The target is an ester cyclase from Actinomycetes. Its site is a patch of strands and adjoining loops, approached here by a nanobody.

Target sequence: MLATQIHQRQWKAVEKYDWEDMRSLYHPDYIYTDNTGTQFPETDTPVAVMRHLHTAFPDVRFSYQDFHSGKADTVSVVEVVCRGTHLGPLGDIPPTGRTVVSHACHVIEVRDRLIYRERDYFDTLSILRQIGAASGR

Starting nanobody: QWQLVESGGGLVQAGGSLRLSCTASGFTVSDQNMGWYRQTAGNEREWVAFIIVNGRIFYADSVKGRFTISRDNAKNTVYLQMNSLKPEDTAVYYCATYDKRDVRTPDYWGQGTPVTVSS

Folding the sequences together gives this model.
Amino acid sequence: MLATQIHQRQWKAVEKYDWEDMRSLYHPDYIYTDNTGTQFPETDTPVAVMRHLHTAFPDVRFSYQDFHSGKADTVSVVEVVCRGTHLGPLGDIPPTGRTVVSHACHVIEVRDRLIYRERDYFDTLSILRQIGAASGR
Amino acid sequence: QWQLVESGGGLVQAGGSLRLSCTASGFTVSDQNMGWYRQTAGNEREWVAFIIVNGRIFYADSVKGRFTISRDNAKNTVYLQMNSLKPEDTAVYYCATYDKRDVRTPDYWGQGTPVTVSS
Repeated sequence: MLATQIHQRQWKAVEKYDWEDMRSLYHPDYIYTDNTGTQFPETDTPVAVMRHLHTAFPDVRFSYQDFHSGKADTVSVVEVVCRGTHLGPLGDIPPTGRTVVSHACHVIEVRDRLIYRERDYFDTLSILRQIGAASGR
Repeated sequence: QWQLVESGGGLVQAGGSLRLSCTASGFTVSDQNMGWYRQTAGNEREWVAFIIVNGRIFYADSVKGRFTISRDNAKNTVYLQMNSLKPEDTAVYYCATYDKRDVRTPDYWGQGTPVTVSS
């Protein structure tokens, strides 16, 4: 199975809230790296991240660019645009009702037909500015 | 062409009730996330109530327990039932949505329906 096929299945599971299908995609030695470079080895991390996102933005929707393969079809990259309405708590920030549009670059590496590595790149400051929570403006 | 038309605003005494309607054309209200917002003169629009496609409902703290959002798919209409109205609820009320098929599209707004709550 090509890395892009596994990547598309991952995002399909996210859109459907199919956490069991999503959990089935991860390698036992999986590591997630967030946009600050912090690493999380637990295979439940991706589901926890997506549950947290849906808590803050219960209406969240995604728009995808093409999935790009590399490294002999072991790597897949997608550019994602996320939109949501801030209707639940985001950390300590109570809901503002404001719309957020966020751009992300999302990368997976596949081993043994499972997601072995996952990296997210997005701009936290942009999100905070759009909800009116950014300081130092 | 997507349109939203609000109605049901008017003058009401404090403690009274009003029901606002937002009728959509060009799309089905059950297919989109729908919100009510309000605006007082010189201020930014603030959210009031929101209903998402799966039926979950969210309220601003200032209206919880007093206002109820609902939708009637047969009439393609979203309602805001406003009870126990206060003078601070005086505003122009707008309904809004966005096209969830294209998250880059700007929001769609109605023209607004004014509500005045007298003391």

Numbering is sequential along each chain, with no antibody scheme. The target's strands supply R61, S63, V81, R83, T85 and R98, and its loops supply P58, D59 and L87. All structures and effects on binding are computed, and none has been tested experimentally. Every mutation is in the binder and is made on the running best, initially the starting nanobody.

## Step 1: T105E/D107P

Does T105E/D107P, in CDR3, give better affinity than the running best has?

Result: No, predicted affinity is far poorer. Binder T105 has no steady contact, but D107 forms a salt bridge with target R83, which proline cannot make. The variant cannot be placed reliably. Losing the bridge may contribute, though neither mutation is isolated.

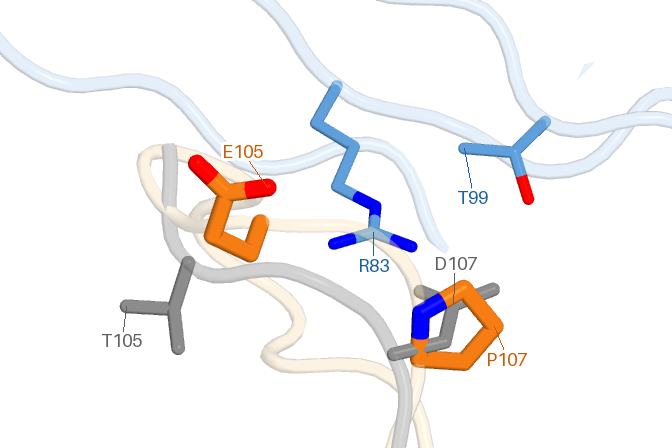
T105E/D107P near target R83 and T99, with old side chains gray, new ones orange and target residues blue. The close-ups each come from a single predicted structure, whose polar contacts are dashed; the discussion ignores those that don't recur across predictions.

## Step 2: R104E

Which binds more tightly, the R104E variant or the running best?

Result: The variant, by prediction, and it becomes the running best. In CDR3, R104 hydrogen-bonds to target S63 and rests against V81; glutamate only grazes V81 and H103. Binder Y98 also loses its hydrogen bond to the target's D59 backbone. Despite these losses, negative charge may better suit an arginine-rich site.

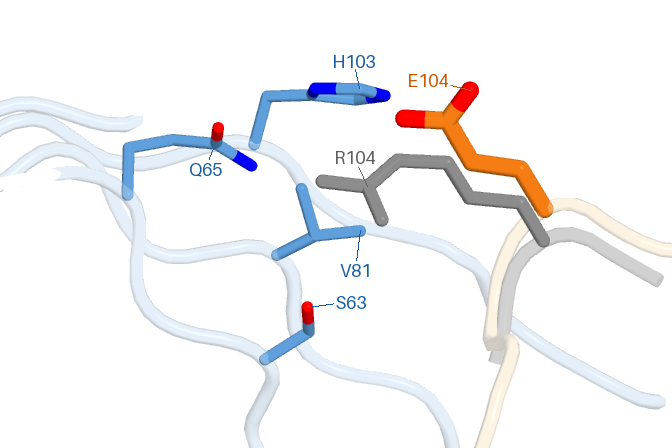
R104E with target S63, Q65, V81 and H103.

## Step 3: K100R

How does K100R affect recognition of the target?

Result: Predicted recognition improves, and K100R is carried forward. Both side chains lie against target R61, but with arginine this CDR3 position also makes a backbone hydrogen bond to it. That bond may outweigh bringing two positive charges close together.

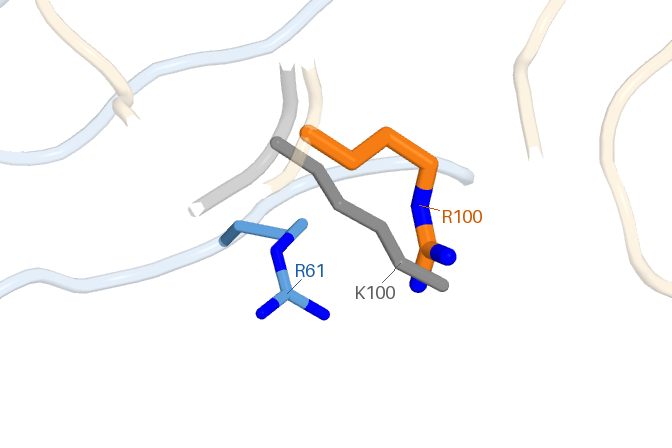
K100R beside target R61.

## Step 4: T105G

Does T105G weaken or strengthen binding?

Result: It strengthens modeled binding and is kept. By now binder position 105 has a backbone hydrogen bond to target R83, which glycine preserves. Binder V103 gains contact with target C82, while D107 loses a hydrogen bond to target T99. Glycine's flexibility perhaps lets CDR3 settle more comfortably.

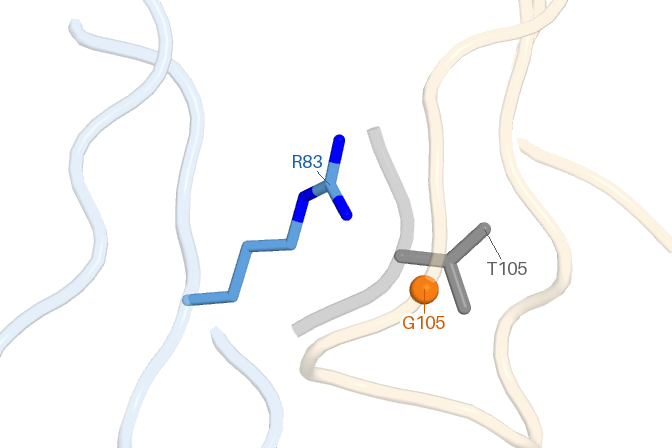
T105G beside target R83.

## Step 5: V103Y

Does V103Y improve on the affinity of the running best?

Result: No, computed affinity is much poorer. This CDR3 valine nestles among target R61, S63, V81, C82 and R83, with a backbone hydrogen bond to R83. Tyrosine trades all that for a backbone hydrogen bond to target R98, and binder E104 leaves V81. The ring is probably too bulky.

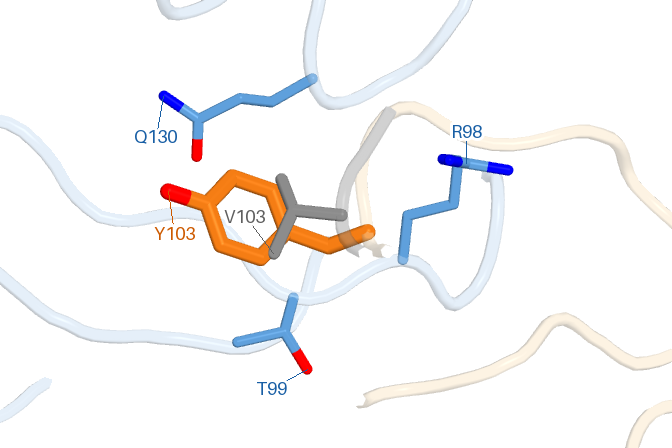
V103Y with target R98, T99 and Q130.

## Step 6: E104F

Compare the E104F variant with the running best: which binds more tightly?

Result: The running best, by a wide predicted margin. Binder E104 now leans on target V81. Phenylalanine might seem a natural partner for valine, yet it yields no dependable binding geometry. Added bulk or lost charge could be responsible.

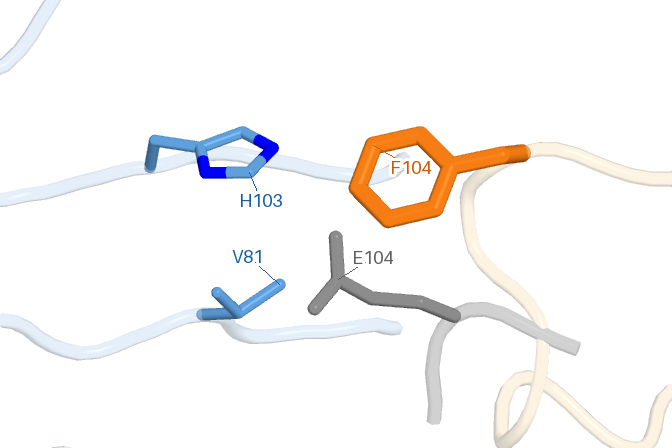
E104F with target V81 and H103.

## Step 7: E104D

What does E104D do to recognition?

Result: Recognition is predicted to suffer. Aspartate keeps both the charge and the contact with target V81, so the contacts do not explain the drop. Being one carbon shorter, it may place its charge less well.

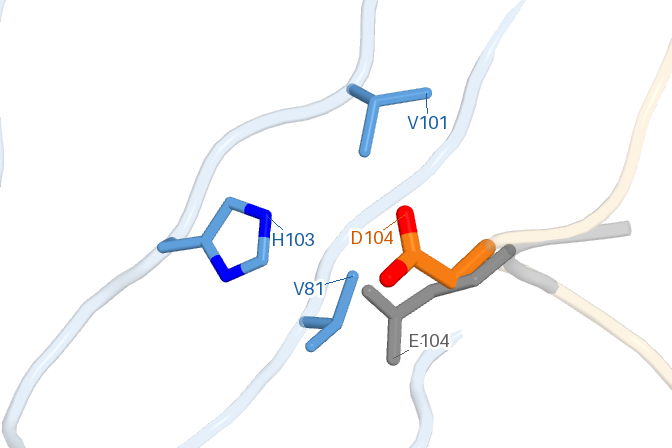
E104D with target V81, V101 and H103.

## Step 8: I57T/Y98N

Is binding weaker or stronger with I57T/Y98N?

Result: Stronger in the model, and both mutations join the running best. Position 57, in CDR2, has no consistent target contact before or after. In CDR3, the smaller N98 sits against target R83 as tyrosine does, while binder V103 loses target C82. These contacts leave the gain unexplained, and neither mutation can be credited alone.

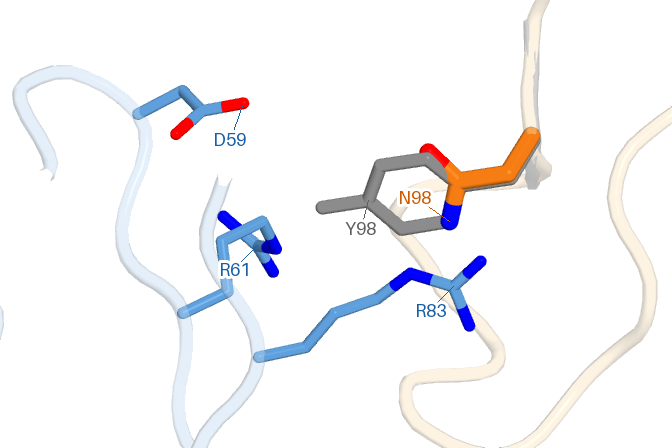
Y98N with target D59, R61 and R83.

## Step 9: N33K

Does N33K, in CDR1, give the binder better affinity?

Result: No, expected affinity falls sharply. Binder N33 just brushes target D59. Lysine could in principle form a salt bridge there, but no convincing complex emerges. There may be too little room for a long side chain.

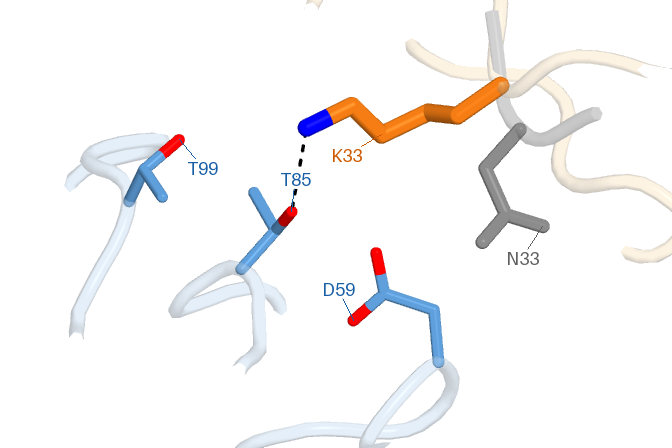
N33K with target D59, T85 and T99.

## Step 10: N98E

Which holds the target more tightly, the N98E variant or the running best?

Result: The running best is predicted to bind far more tightly. Glutamate exchanges contact with target R83 for a salt bridge with R61, and the binder shifts. Its N33 and I52 gain contacts with target D59, but R100 loses its backbone bond to R61, and V103 leaves R61 and S63. The new bridge seems to cost CDR3 its fit.

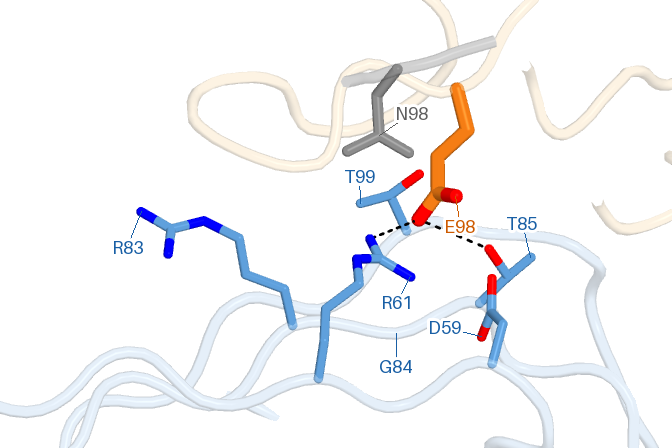
N98E with target D59, R61, R83 and T85.

## Step 11: N33E/F58V

Can you work out how N33E/F58V affects recognition?

Result: Modeled recognition suffers greatly, with no trustworthy placement of the binder. Its F58, in CDR2, covers target P58 and L87, which valine may not reach. Glutamate at 33 could also repel target D59, which asparagine lightly touches. The two effects cannot be separated.

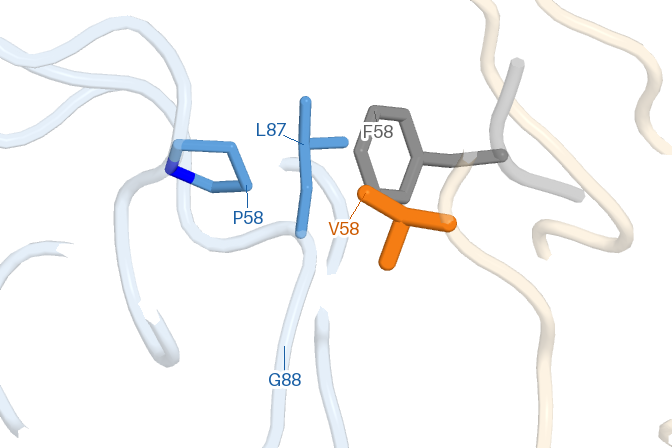
F58V with target P58, L87 and G88.

## Step 12: N33I/E104Q

Does N33I/E104Q weaken or strengthen binding?

Result: It greatly weakens predicted binding and leaves the geometry uncertain. Isoleucine replaces a polar group near target D59, and glutamine removes the charge from the residue touching target V81. Either could matter.

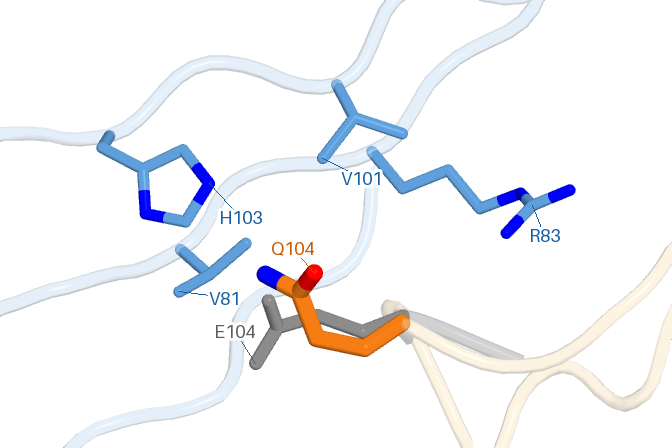
E104Q with target V81, R83, V101 and H103.

## Step 13: R100Y/V103E

Does R100Y/V103E raise affinity above that of the running best?

Result: No, predicted affinity is far lower. Y100 retains the packing and backbone bond with target R61, without the like charge. E103 keeps its backbone bond to target R83 but loses F62 and V81. Binder N33 and I52 gain contacts with target D59. Lost hydrophobic packing is a plausible cause, though R100Y may share the blame.

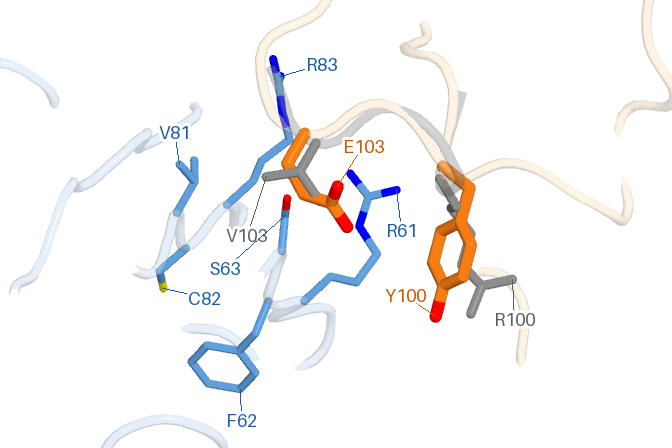
R100Y/V103E with target R61, F62, S63, V81 and R83.

## Step 14: P106E

Between the P106E variant and the running best, which binds more tightly?

Result: Neither; the predictions look about equivalent, and proline stays. In CDR3, P106 only skims target R83, and glutamate finds no steady partner. Extra negative charge apparently does not help just anywhere in this loop.

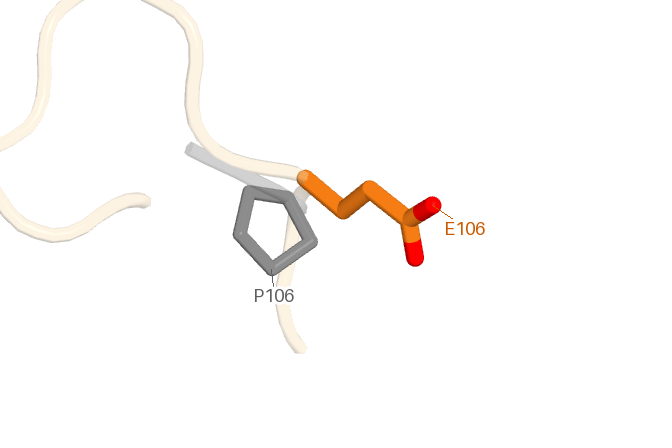
P106E, with no target residue near enough to draw.

## Step 15: F50W/V103A

What happens to recognition with F50W/V103A?

Result: Computed recognition suffers badly, and the binder has no reliable position. Its F50, in CDR2, lies on target T85 and L87, where tryptophan may crowd. Alanine may underfill the space V103 occupies between target R61 and V81. Neither mutation is tested alone.

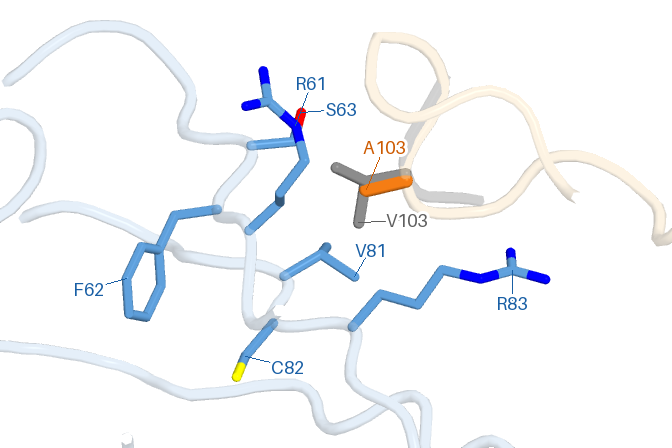
V103A with target R61, F62, S63, V81 and R83.

## Step 16: N33R

Does N33R strengthen binding or weaken it?

Result: It weakens modeled binding severely. Asparagine's light touch on target D59 gives way to a complex too uncertain to interpret. As with lysine, a long, positive side chain appears hard to accommodate.

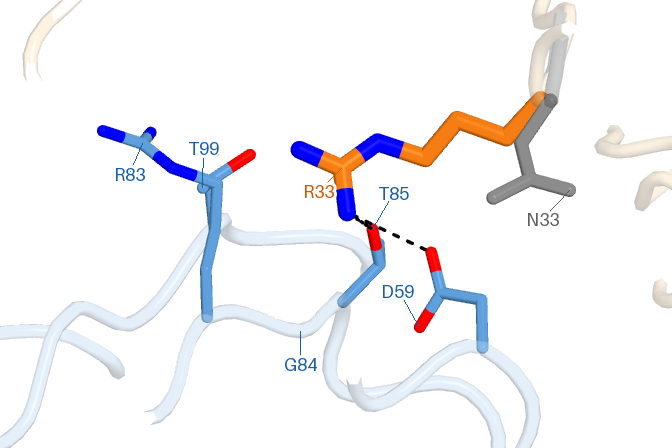
N33R with target D59, R83, T85 and T99.

## Step 17: V103Y

With I57T/Y98N now in place, does V103Y give better affinity?

Result: No, predicted affinity is again far poorer. Tyrosine touches target S63, V81, R83 and V101, but loses R61, F62 and the backbone bond to R83. Binder N98 and E104 lose their packing and R100 its backbone bond, although N33 gains a hydrogen bond to target D59. The ring seems to unsettle much of CDR3.

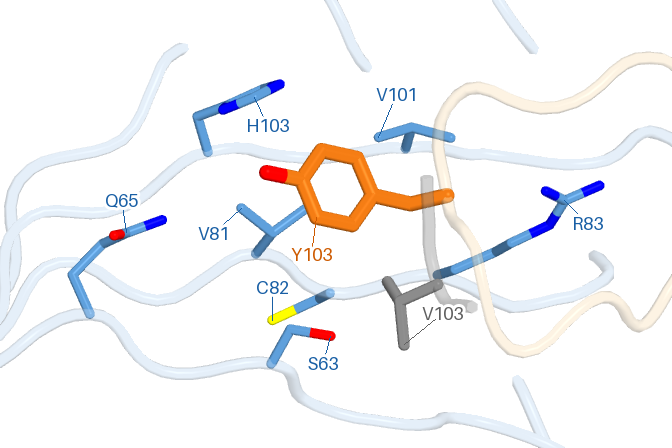
V103Y with target S63, V81, R83 and V101.

## What the target wants

The best design in the series carries I57T/Y98N/K100R/R104E/T105G. It ranks far above the start in predicted binding, and its interface is modeled with confidence.

Final sequence: QWQLVESGGGLVQAGGSLRLSCTASGFTVSDQNMGWYRQTAGNEREWVAFIIVNGRTFYADSVKGRFTISRDNAKNTVYLQMNSLKPEDTAVYYCATNDRRDVEGPDYWGQGTPVTVSS

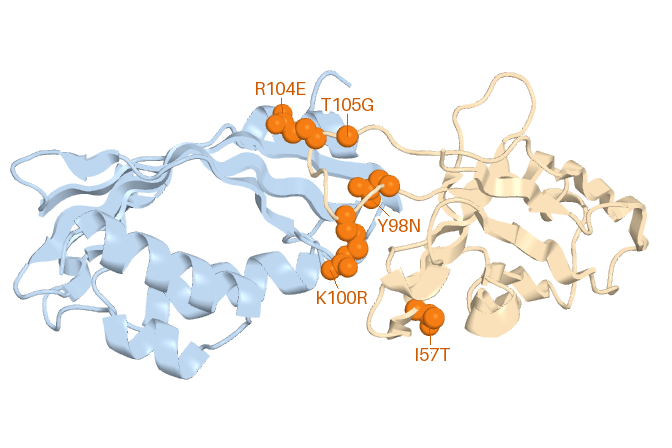
The final complex, with the target pale blue, the binder pale orange and side chains that differ from the start as orange spheres.

The predictions favor a CDR3 that lies closely along the target's strands, with backbone hydrogen bonds from binder R100 to target R61 and from V103 and G105 to target R83. They prefer compact, hydrophobic valine at 103, arginine over lysine at 100, glycine over threonine at 105, and glutamate over arginine, aspartate or phenylalanine at 104. Target R83 also meets binder N98 and forms a salt bridge with acidic D107.

Beside this, the favored design sets hydrophobic W47, F50, I52 and F58 against the target patch around P58, T85 and L87. Binder E44 pairs with target R98, and Y37 hydrogen-bonds to the target's G97 backbone. These residues, like D107, are never varied alone, so their roles are largely inferred from contacts.

The predictions argue against long, positive side chains at binder position 33, aromatic bulk at 103 or 104, and glutamate at 98, where a new salt bridge accompanies a shifted binder and lost CDR3 contacts.